# Reshaping a nanobody against Mycoplasma ribosomal protein bL21

The surface this nanobody covered on bL21, a protein of the Mycoplasma large ribosomal subunit, had two parts: a stretch of β-strands mixing hydrophobic and polar side chains, and a neighbouring loop.

The target sequence: MIAYFCLAGKQYMAKVGDVLENCPHIKGEVGEKVISNEVMGIDTSLACDMNTPYLVGATVELRIVKQGKAKKLRVVKFISQKRHKRWKGHRTMYTNLEVLGIHWSK

The starting nanobody: QVQLQESGGGLVQAGGSLRLSCAASGTTDDIIAMGWYRQAPGKERELVASIFSDGPTKYADSVKGRFTISRDNAKNTVYLQMNSLKPEDTAVYYCAVRRLPYGSRHELENYWGQGTQVTVSS

Predicted complex (target, then binder):
């Protein structure tokens, strides 16, 4: 069983037991569950249909398995004279998610 | 990154034919679908036809029997043969490509062309 679903602004194709690595950061602790109700398809070849309506009553259940930071990238900006914000080393946060279940009540 | 180049649009009389082409370049490995969408003025973008890497095709009901999608895998090019054109087929036609990169990611990547105008006169 394969689901096509949206999570945190990205589209995914996955089955139960798959680990989605380097997803956009999702707030929560490791072990916490995450639910997507934006399921575009289940066991389908809708890979090119980008405007597919979400399936009513379909969900994908995931679990946070890792919270991490990417390697440090330094961005230096010279132009902010009026806004004296501190320049911090930028490390993009990411979340790894395990697919626990794919559910469709219809 | 995938870049898409559409061609073959233009002005045609009702009942006529056009053939659209879309060449994909850049990172073209792991393309799982290619297709065509269209948008008429004041309307939402709609699927016209798609072809999947394992062979299946899908068509909008309004174009079935008149339009044929095909793919040249060696050139990473998708074609749309449009026959028996009607004024209601007038729109900007967009090429679309979907990738599923090999590796640990399950993220779908979507790419759009800039569009090519098709105008069908009565």
């Amino acid at each position: 069983m394969i689901a096509y679903f949206c999570l945190a602004g990205k589209q995914y194709m996955a089955k139960v037991g798959d680990v989605l690595e380097n997803c956009p950061h999702i707030k929560g602790e490791v072990g916490e569950k995450v639910i997507s109700n934006e399921v575009m398809g289940i066991d389908t070849s809708l890979a090119c249909d980008m405007n597919t309506p979400y399936l009513v009553g379909a969900t994908v259940e995931l679990r946070i398995v890792k919270q991490g930071k990417a390697k440090k990238l330094r961005v230096v900006k010279f132009i902010s004279q009026k806004r004296h914000k501190r320049w911090k080393g930028h490390r993009t946060m990411y979340t790894n998610l395990e697919v626990l279940g794919i559910h469709w009540s219809k | 990154q995938v870049q898409l180049q559409e061609s073959g649009g233009g002005l045609v009389q009702a009942g006529g034919s056009l053939r659209l082409s879309c060449a994909a370049s850049g990172t073209t490995d792991d393309i799982i679908a290619m297709g065509w969408y269209r948008q008429a003025p004041g309307k939402e973008r709609e699927l016209v036809a798609s072809i999947f890497s394992d062979g299946p095709t899908k068509y909008a009901d309004s174009v079935k029997g008149r339009f044929t999608i095909s793919r040249d895998n060696a050139k990473n090019t998708v074609y749309l043969q449009m026959n028996s054109l009607k004024p209601e087929d007038t729109a900007v036609y967009y090429c679309a490509v979907r990738r599923l990169p090999y590796g640990s990611r399950h993220e779908l990547e979507n790419y759009w062309g800039q569009g090519t105008q098709v105008t069908v006169s009565s």

Numbering runs sequentially along each chain, without an antibody scheme. At the start, the nanobody's CDR3 lay along target strand residues Lys10 to Met13 and reached Tyr4, Asp18 and Leu20. Its CDR1, CDR2 and framework met the target loop from Ser45 to Met50.

Every structure and every effect on binding described here was computed, not measured. Each mutant was made from the running best, and its mutations were carried forward only if it did better.

1. Should Arg98→Leu/Pro101→Ala/Asn110→Asp be adopted in CDR3, the target was predicted to be held more tightly. Arg98 had hydrogen-bonded to the target's Gln11 and Ala47 backbone and packed against Ala47 and Met50, whereas Leu98 only grazed target Tyr4. Asp110 kept the hydrogen bond to Gln11 but left Met50, and position 101 made no lasting contact either way. The pose shifted, bringing nanobody Ile32 onto target Tyr4 and Met13, and nanobody Phe52 onto Tyr4. That new hydrophobic packing may have outweighed the lost bonds, though no single mutation can be credited. This became the running best.

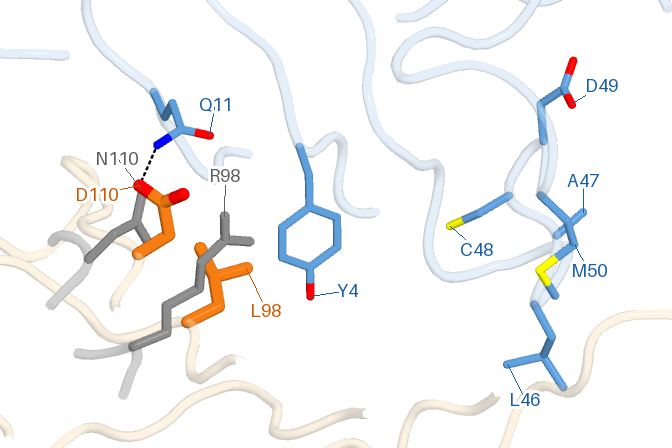
Arg98→Leu and Asn110→Asp near target Tyr4, Gln11 and Leu46 to Met50, with old side chains gray, new ones orange and target residues blue. Each close-up shows one of several predicted models, with close polar atoms joined by dashes; some don't hold up in repeat predictions, and the text doesn't count them.

2. Relative to the running best, Ile32→Leu/Leu98→Gly greatly weakened the predicted association. In CDR1, Leu32 still touched target Met13 but no longer Tyr4, and Gly98 had no side chain to brush that ring. Withdrawing from Tyr4 on two sides probably hurt, and glycine may also have loosened CDR3.

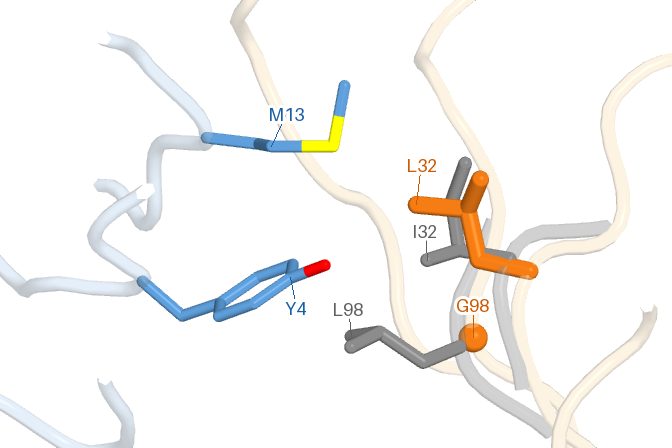
Ile32→Leu and Leu98→Gly beside target Tyr4 and Met13.

3. The modelled interaction between the target and the Leu100→Met/Glu107→Asp/Leu108→Phe mutant suffered badly. No reliable pose emerged, so the new contacts are unknown. All three CDR3 residues had been engaged: Leu100 on target Met13, Glu107 on Tyr12 and in a salt bridge with Lys10, and Leu108 along Gln11 to Met13, with a backbone hydrogen bond to Gln11.

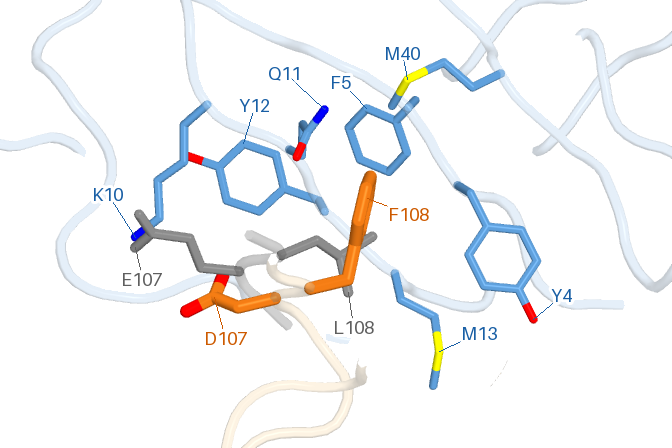
Leu108→Phe and Glu107→Asp with target Tyr4, Lys10 to Met13, and Met40.

4. Basically, Ile32→Val/Leu100→Thr pushed predicted binding downward. Val32 still packed against target Tyr4 and Met13, but Thr100 barely reached Met13. A shorter, more polar side chain seemed a poorer partner for methionine, although the smaller valine may have contributed.

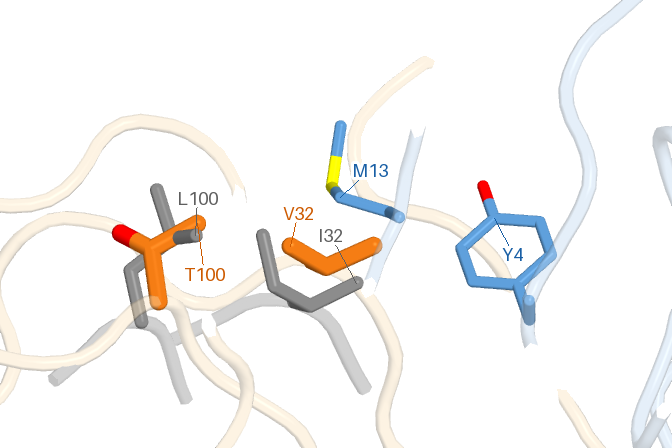
Ile32→Val and Leu100→Thr next to target Tyr4 and Met13.

5. With Ile32→Leu/Tyr59→Trp/Leu100→Asn, the target was expected to be held more weakly. Leu32 again lost target Tyr4, and polar Asn100 only skimmed Met13. Position 59 in CDR2 had no steady contact before or after, so thinner cover over those two target residues was the likelier cause.

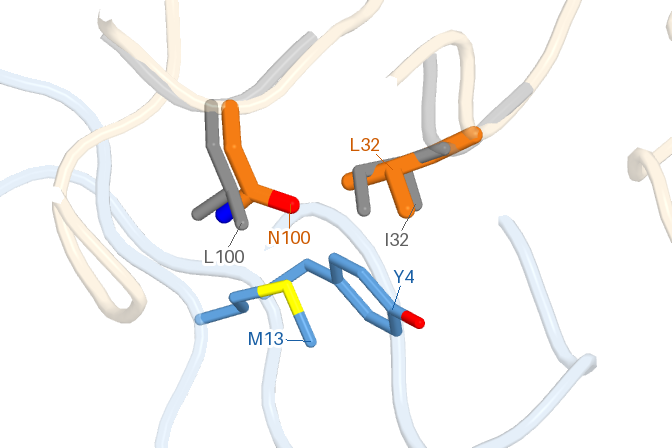
Ile32→Leu and Leu100→Asn with target Tyr4 and Met13.

6. Compared with the running best, Pro56→Met/Leu108→Trp sharply weakened the computed association. The complex could not be modelled with confidence. Pro56 in CDR2 had made no lasting contact, while Leu108 had sat directly on the target strand, so the bulky indole was the more obvious suspect.

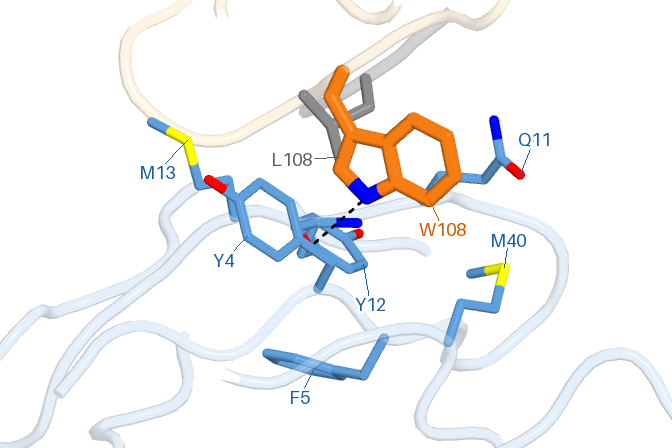
Leu108→Trp among target Tyr4, Phe5, Gln11 to Met13, and Met40.

7. The predicted interaction suffered heavily in the Phe52→Tyr/Arg105→Ala/His106→Pro mutant. Its pose was uncertain. Phe52 had packed against target Tyr4, and Arg105 had just brushed Met13. His106 had done more, hydrogen-bonding to the Met13 backbone and resting on target Asp18 and Leu20. Proline has neither a backbone NH nor a polar side chain, which may have undone that attachment.

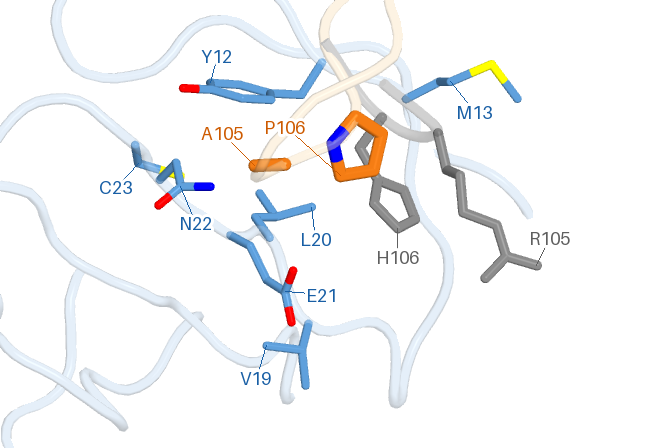
His106→Pro and Arg105→Ala, laid onto the earlier design's pose, near target Tyr12, Met13 and Val19 to Cys23.

8. Phe52→Trp/Glu107→Trp/Asp110→Ser drove predicted binding far downward. Trp52 kept target Tyr4, added Thr44 and Leu46, and hydrogen-bonded to the Thr44 backbone. However, Trp107 lay against target Lys10 and Tyr12 without a salt bridge, Ser110 lost the hydrogen bond to Gln11, and nanobody Ile32 slipped off Met13. Extra contact with the loop apparently could not repay the losses on the strand.

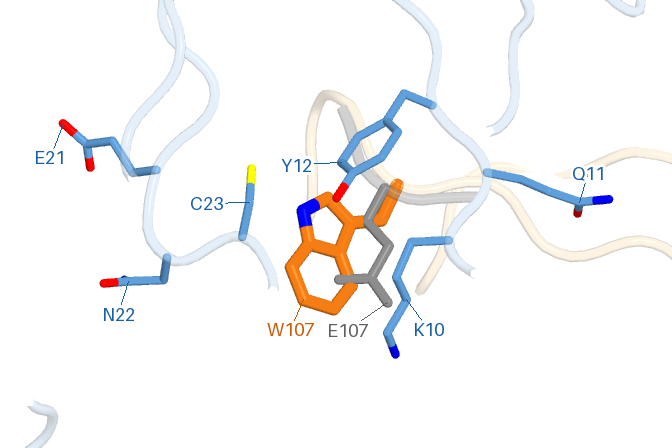
Glu107→Trp with target Lys10 to Tyr12 and Glu21 to Cys23.

9. Were Lys58→Phe/Leu108→Tyr adopted, the modelled hold on the target would be much weaker. No dependable pose was found. Lys58 in CDR2 had only grazed target Leu46 and Cys48, while the tyrosine put another large ring where Leu108 met the strand and may have crowded it.

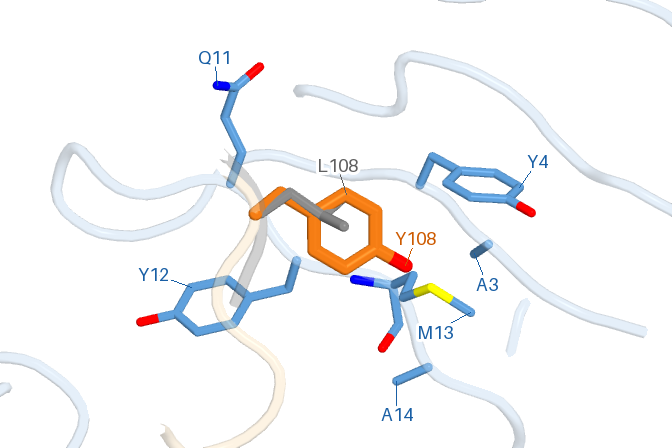
Leu108→Tyr, laid onto the earlier design's pose, beside target Ala3, Tyr4 and Gln11 to Ala14.

10. Against the running best, Lys58→Ile/Arg105→Ile/His106→Phe weakened the predicted association severely. The placement was again unreliable. Both basic residues had been marginal contacts, which pointed toward position 106. Phenylalanine retains a ring but cannot hydrogen-bond through its side chain, a plausible handicap beside target Asp18 and the Met13 backbone.

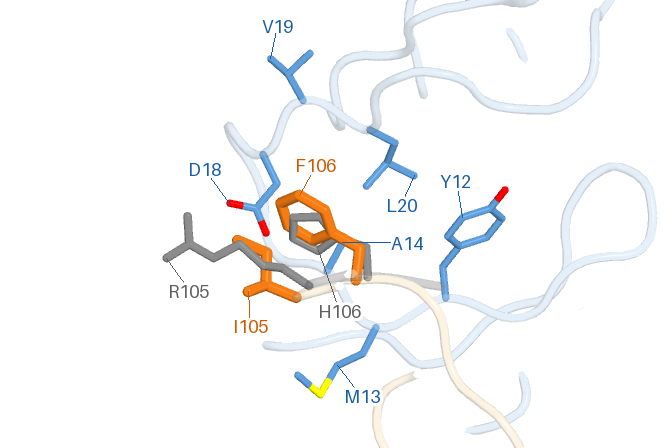
His106→Phe and Arg105→Ile near target Tyr12 to Ala14 and Asp18 to Leu20.

11. The computed interaction between the target and the Ile32→Leu/Glu107→Asp/Leu108→Ile mutant suffered. Ile108 preserved leucine's contacts and added target Tyr4, but Leu32 lost that same ring. Asp107 kept the salt bridge to target Lys10 while giving up the packing on Lys10 and Tyr12, suggesting that glutamate's length mattered as well as its charge.

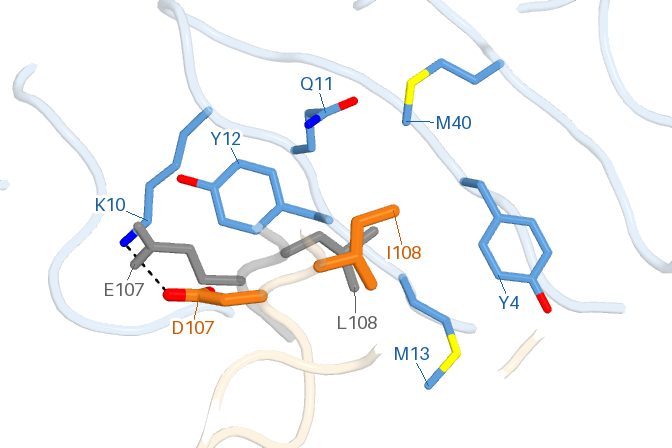
Leu108→Ile and Glu107→Asp with target Tyr4, Lys10 to Met13, and Met40.

12. In essence, Tyr59→Trp/Glu107→Tyr/Leu108→Phe moved predicted binding downward. Trp59 stayed clear of the target. Phe108 kept the backbone bond to target Gln11 and reached Tyr4 and Met40 as well, so a ring could fit here. Tyr107 stayed on target Tyr12 and hydrogen-bonded to the Asn22 backbone, but abandoned Lys10. The missing salt bridge may explain the decline, along with nanobody Phe52 leaving Tyr4.

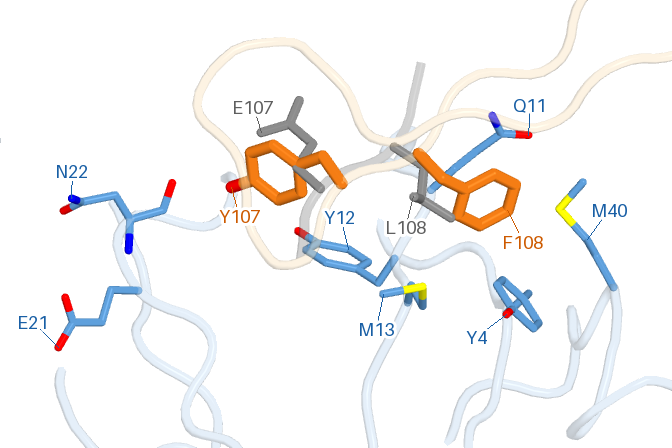
Leu108→Phe and Glu107→Tyr among target Tyr4, Gln11 to Met13, Glu21, Asn22 and Met40.

13. Should Ala33→Ile/Leu108→Val be adopted, the target was expected to be held more tightly. In CDR1, Ala33 had made no steady contact, whereas Ile33 packed against both target Tyr4 and Leu46, and nanobody Phe52 came off Tyr4. Val108 gave up target Met13 but kept Gln11, Tyr12 and the backbone hydrogen bond. A hydrophobic bridge from strand to loop is an attractive explanation, though neither mutation was tested alone. This became the running best.

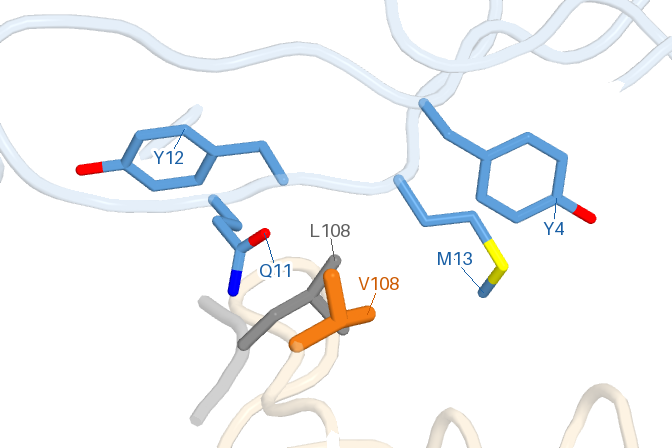
Leu108→Val beside target Tyr4 and Gln11 to Met13.

14. Relative to the new running best, Ile33→Leu/His106→Leu/Glu109→Asp greatly weakened the modelled association. No trustworthy pose remained. Glu109 in CDR3 had hardly touched target Gln11, so the likelier causes were reshaping the contact between Ile33 and target Tyr4 and Leu46, or removing the polar ring of His106.

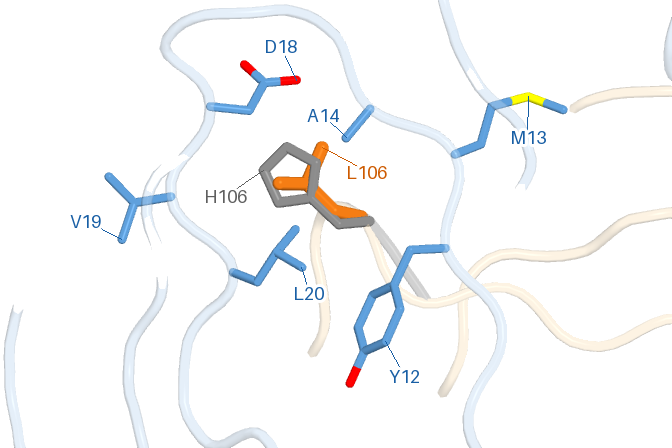
His106→Leu near target Tyr12 to Ala14 and Asp18 to Leu20.

15. The predicted interaction with the Leu100→Phe/His106→Leu/Asp110→Thr mutant suffered badly. It too lacked a convincing pose. The mutations altered both residues that Met13 of the target met in CDR3, Leu100 and His106, along with the hydrogen-bond partner of target Gln11, Asp110. The blame could not be divided among them.

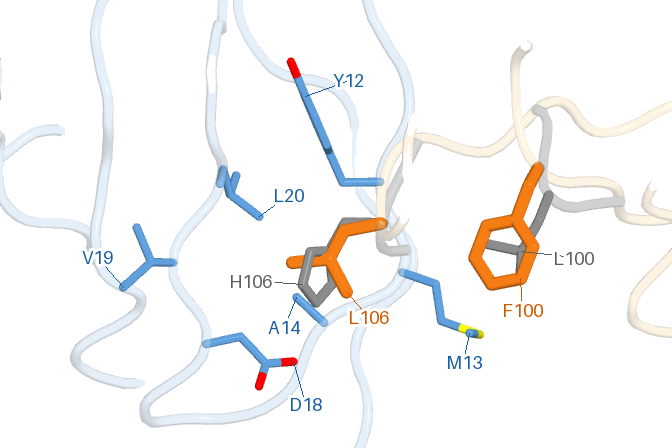
His106→Leu and Leu100→Phe with target Tyr12 to Ala14 and Asp18 to Leu20.

16. Basically, Ser50→Asp/Leu98→Tyr pushed computed binding steeply downward. In CDR2, Ser50 had grazed target Leu46, and Asp50 made no steady contact. Leu98, which by now packed against target Tyr4, became a tyrosine that only brushed Gln11. Nanobody Phe52 regained Tyr4 and Val108 reached Met13, but Ile33 and Phe52 both lost Leu46. A charge and a larger ring probably disrupted this hydrophobic cluster.

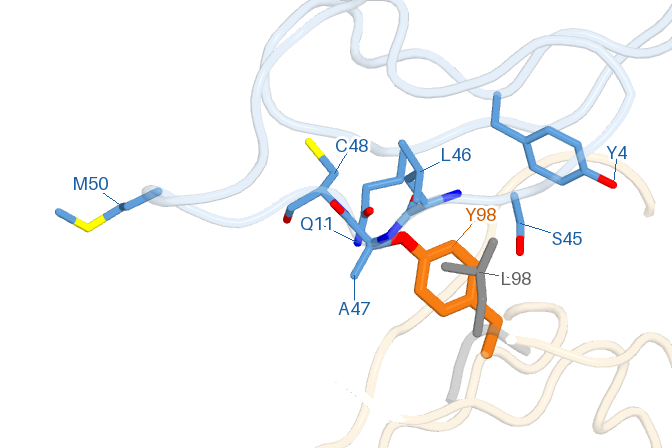
Leu98→Tyr near target Tyr4, Gln11, Ser45 to Cys48, and Met50.

The best design overall was mutant 13, carrying Ala33→Ile/Arg98→Leu/Pro101→Ala/Leu108→Val/Asn110→Asp. Its predicted binding was far better than the starting nanobody's, with moderate confidence in the modelled interface.

The final sequence: QVQLQESGGGLVQAGGSLRLSCAASGTTDDIIIMGWYRQAPGKERELVASIFSDGPTKYADSVKGRFTISRDNAKNTVYLQMNSLKPEDTAVYYCAVLRLAYGSRHEVEDYWGQGTQVTVSS

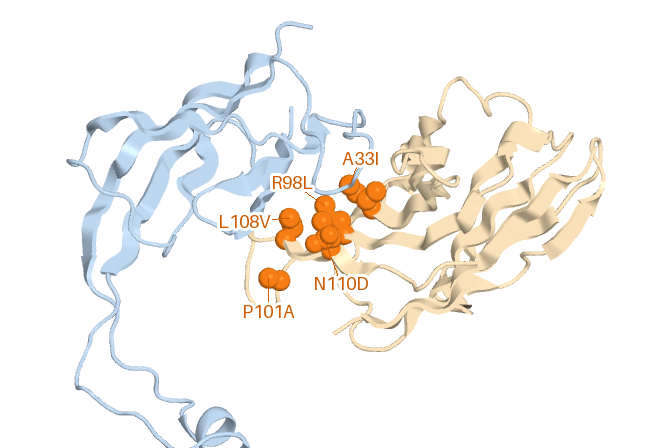
The whole final complex, with the target pale blue, the nanobody pale orange and the side chains that differ from the start as orange spheres.

For this target, the predictions favored aliphatic cover over Tyr4, Met13 and Leu46, supplied by nanobody Ile32, Ile33, Leu98 and Leu100. They also favored a CDR3 fastened to the strand: His106 bonded to the target's Met13 backbone, Glu107 paired with Lys10 and lying on Tyr12, a compact Val108 backbone-bonded to Gln11, and Asp110 hydrogen-bonded to Gln11. Nanobody Tyr37, Leu47, Phe52, Pro56 and Lys58 completed the interface along the target loop from Asp43 to Asp49.

Because mutations always came in groups, the warnings are inferences. The predictions disfavored leucine at nanobody position 32, glycine or tyrosine at 98, short polar residues at 100, a shortened or uncharged residue at 107, and aromatics at 108. Above all, they favored keeping His106, since every mutant that replaced it lost a reliable pose.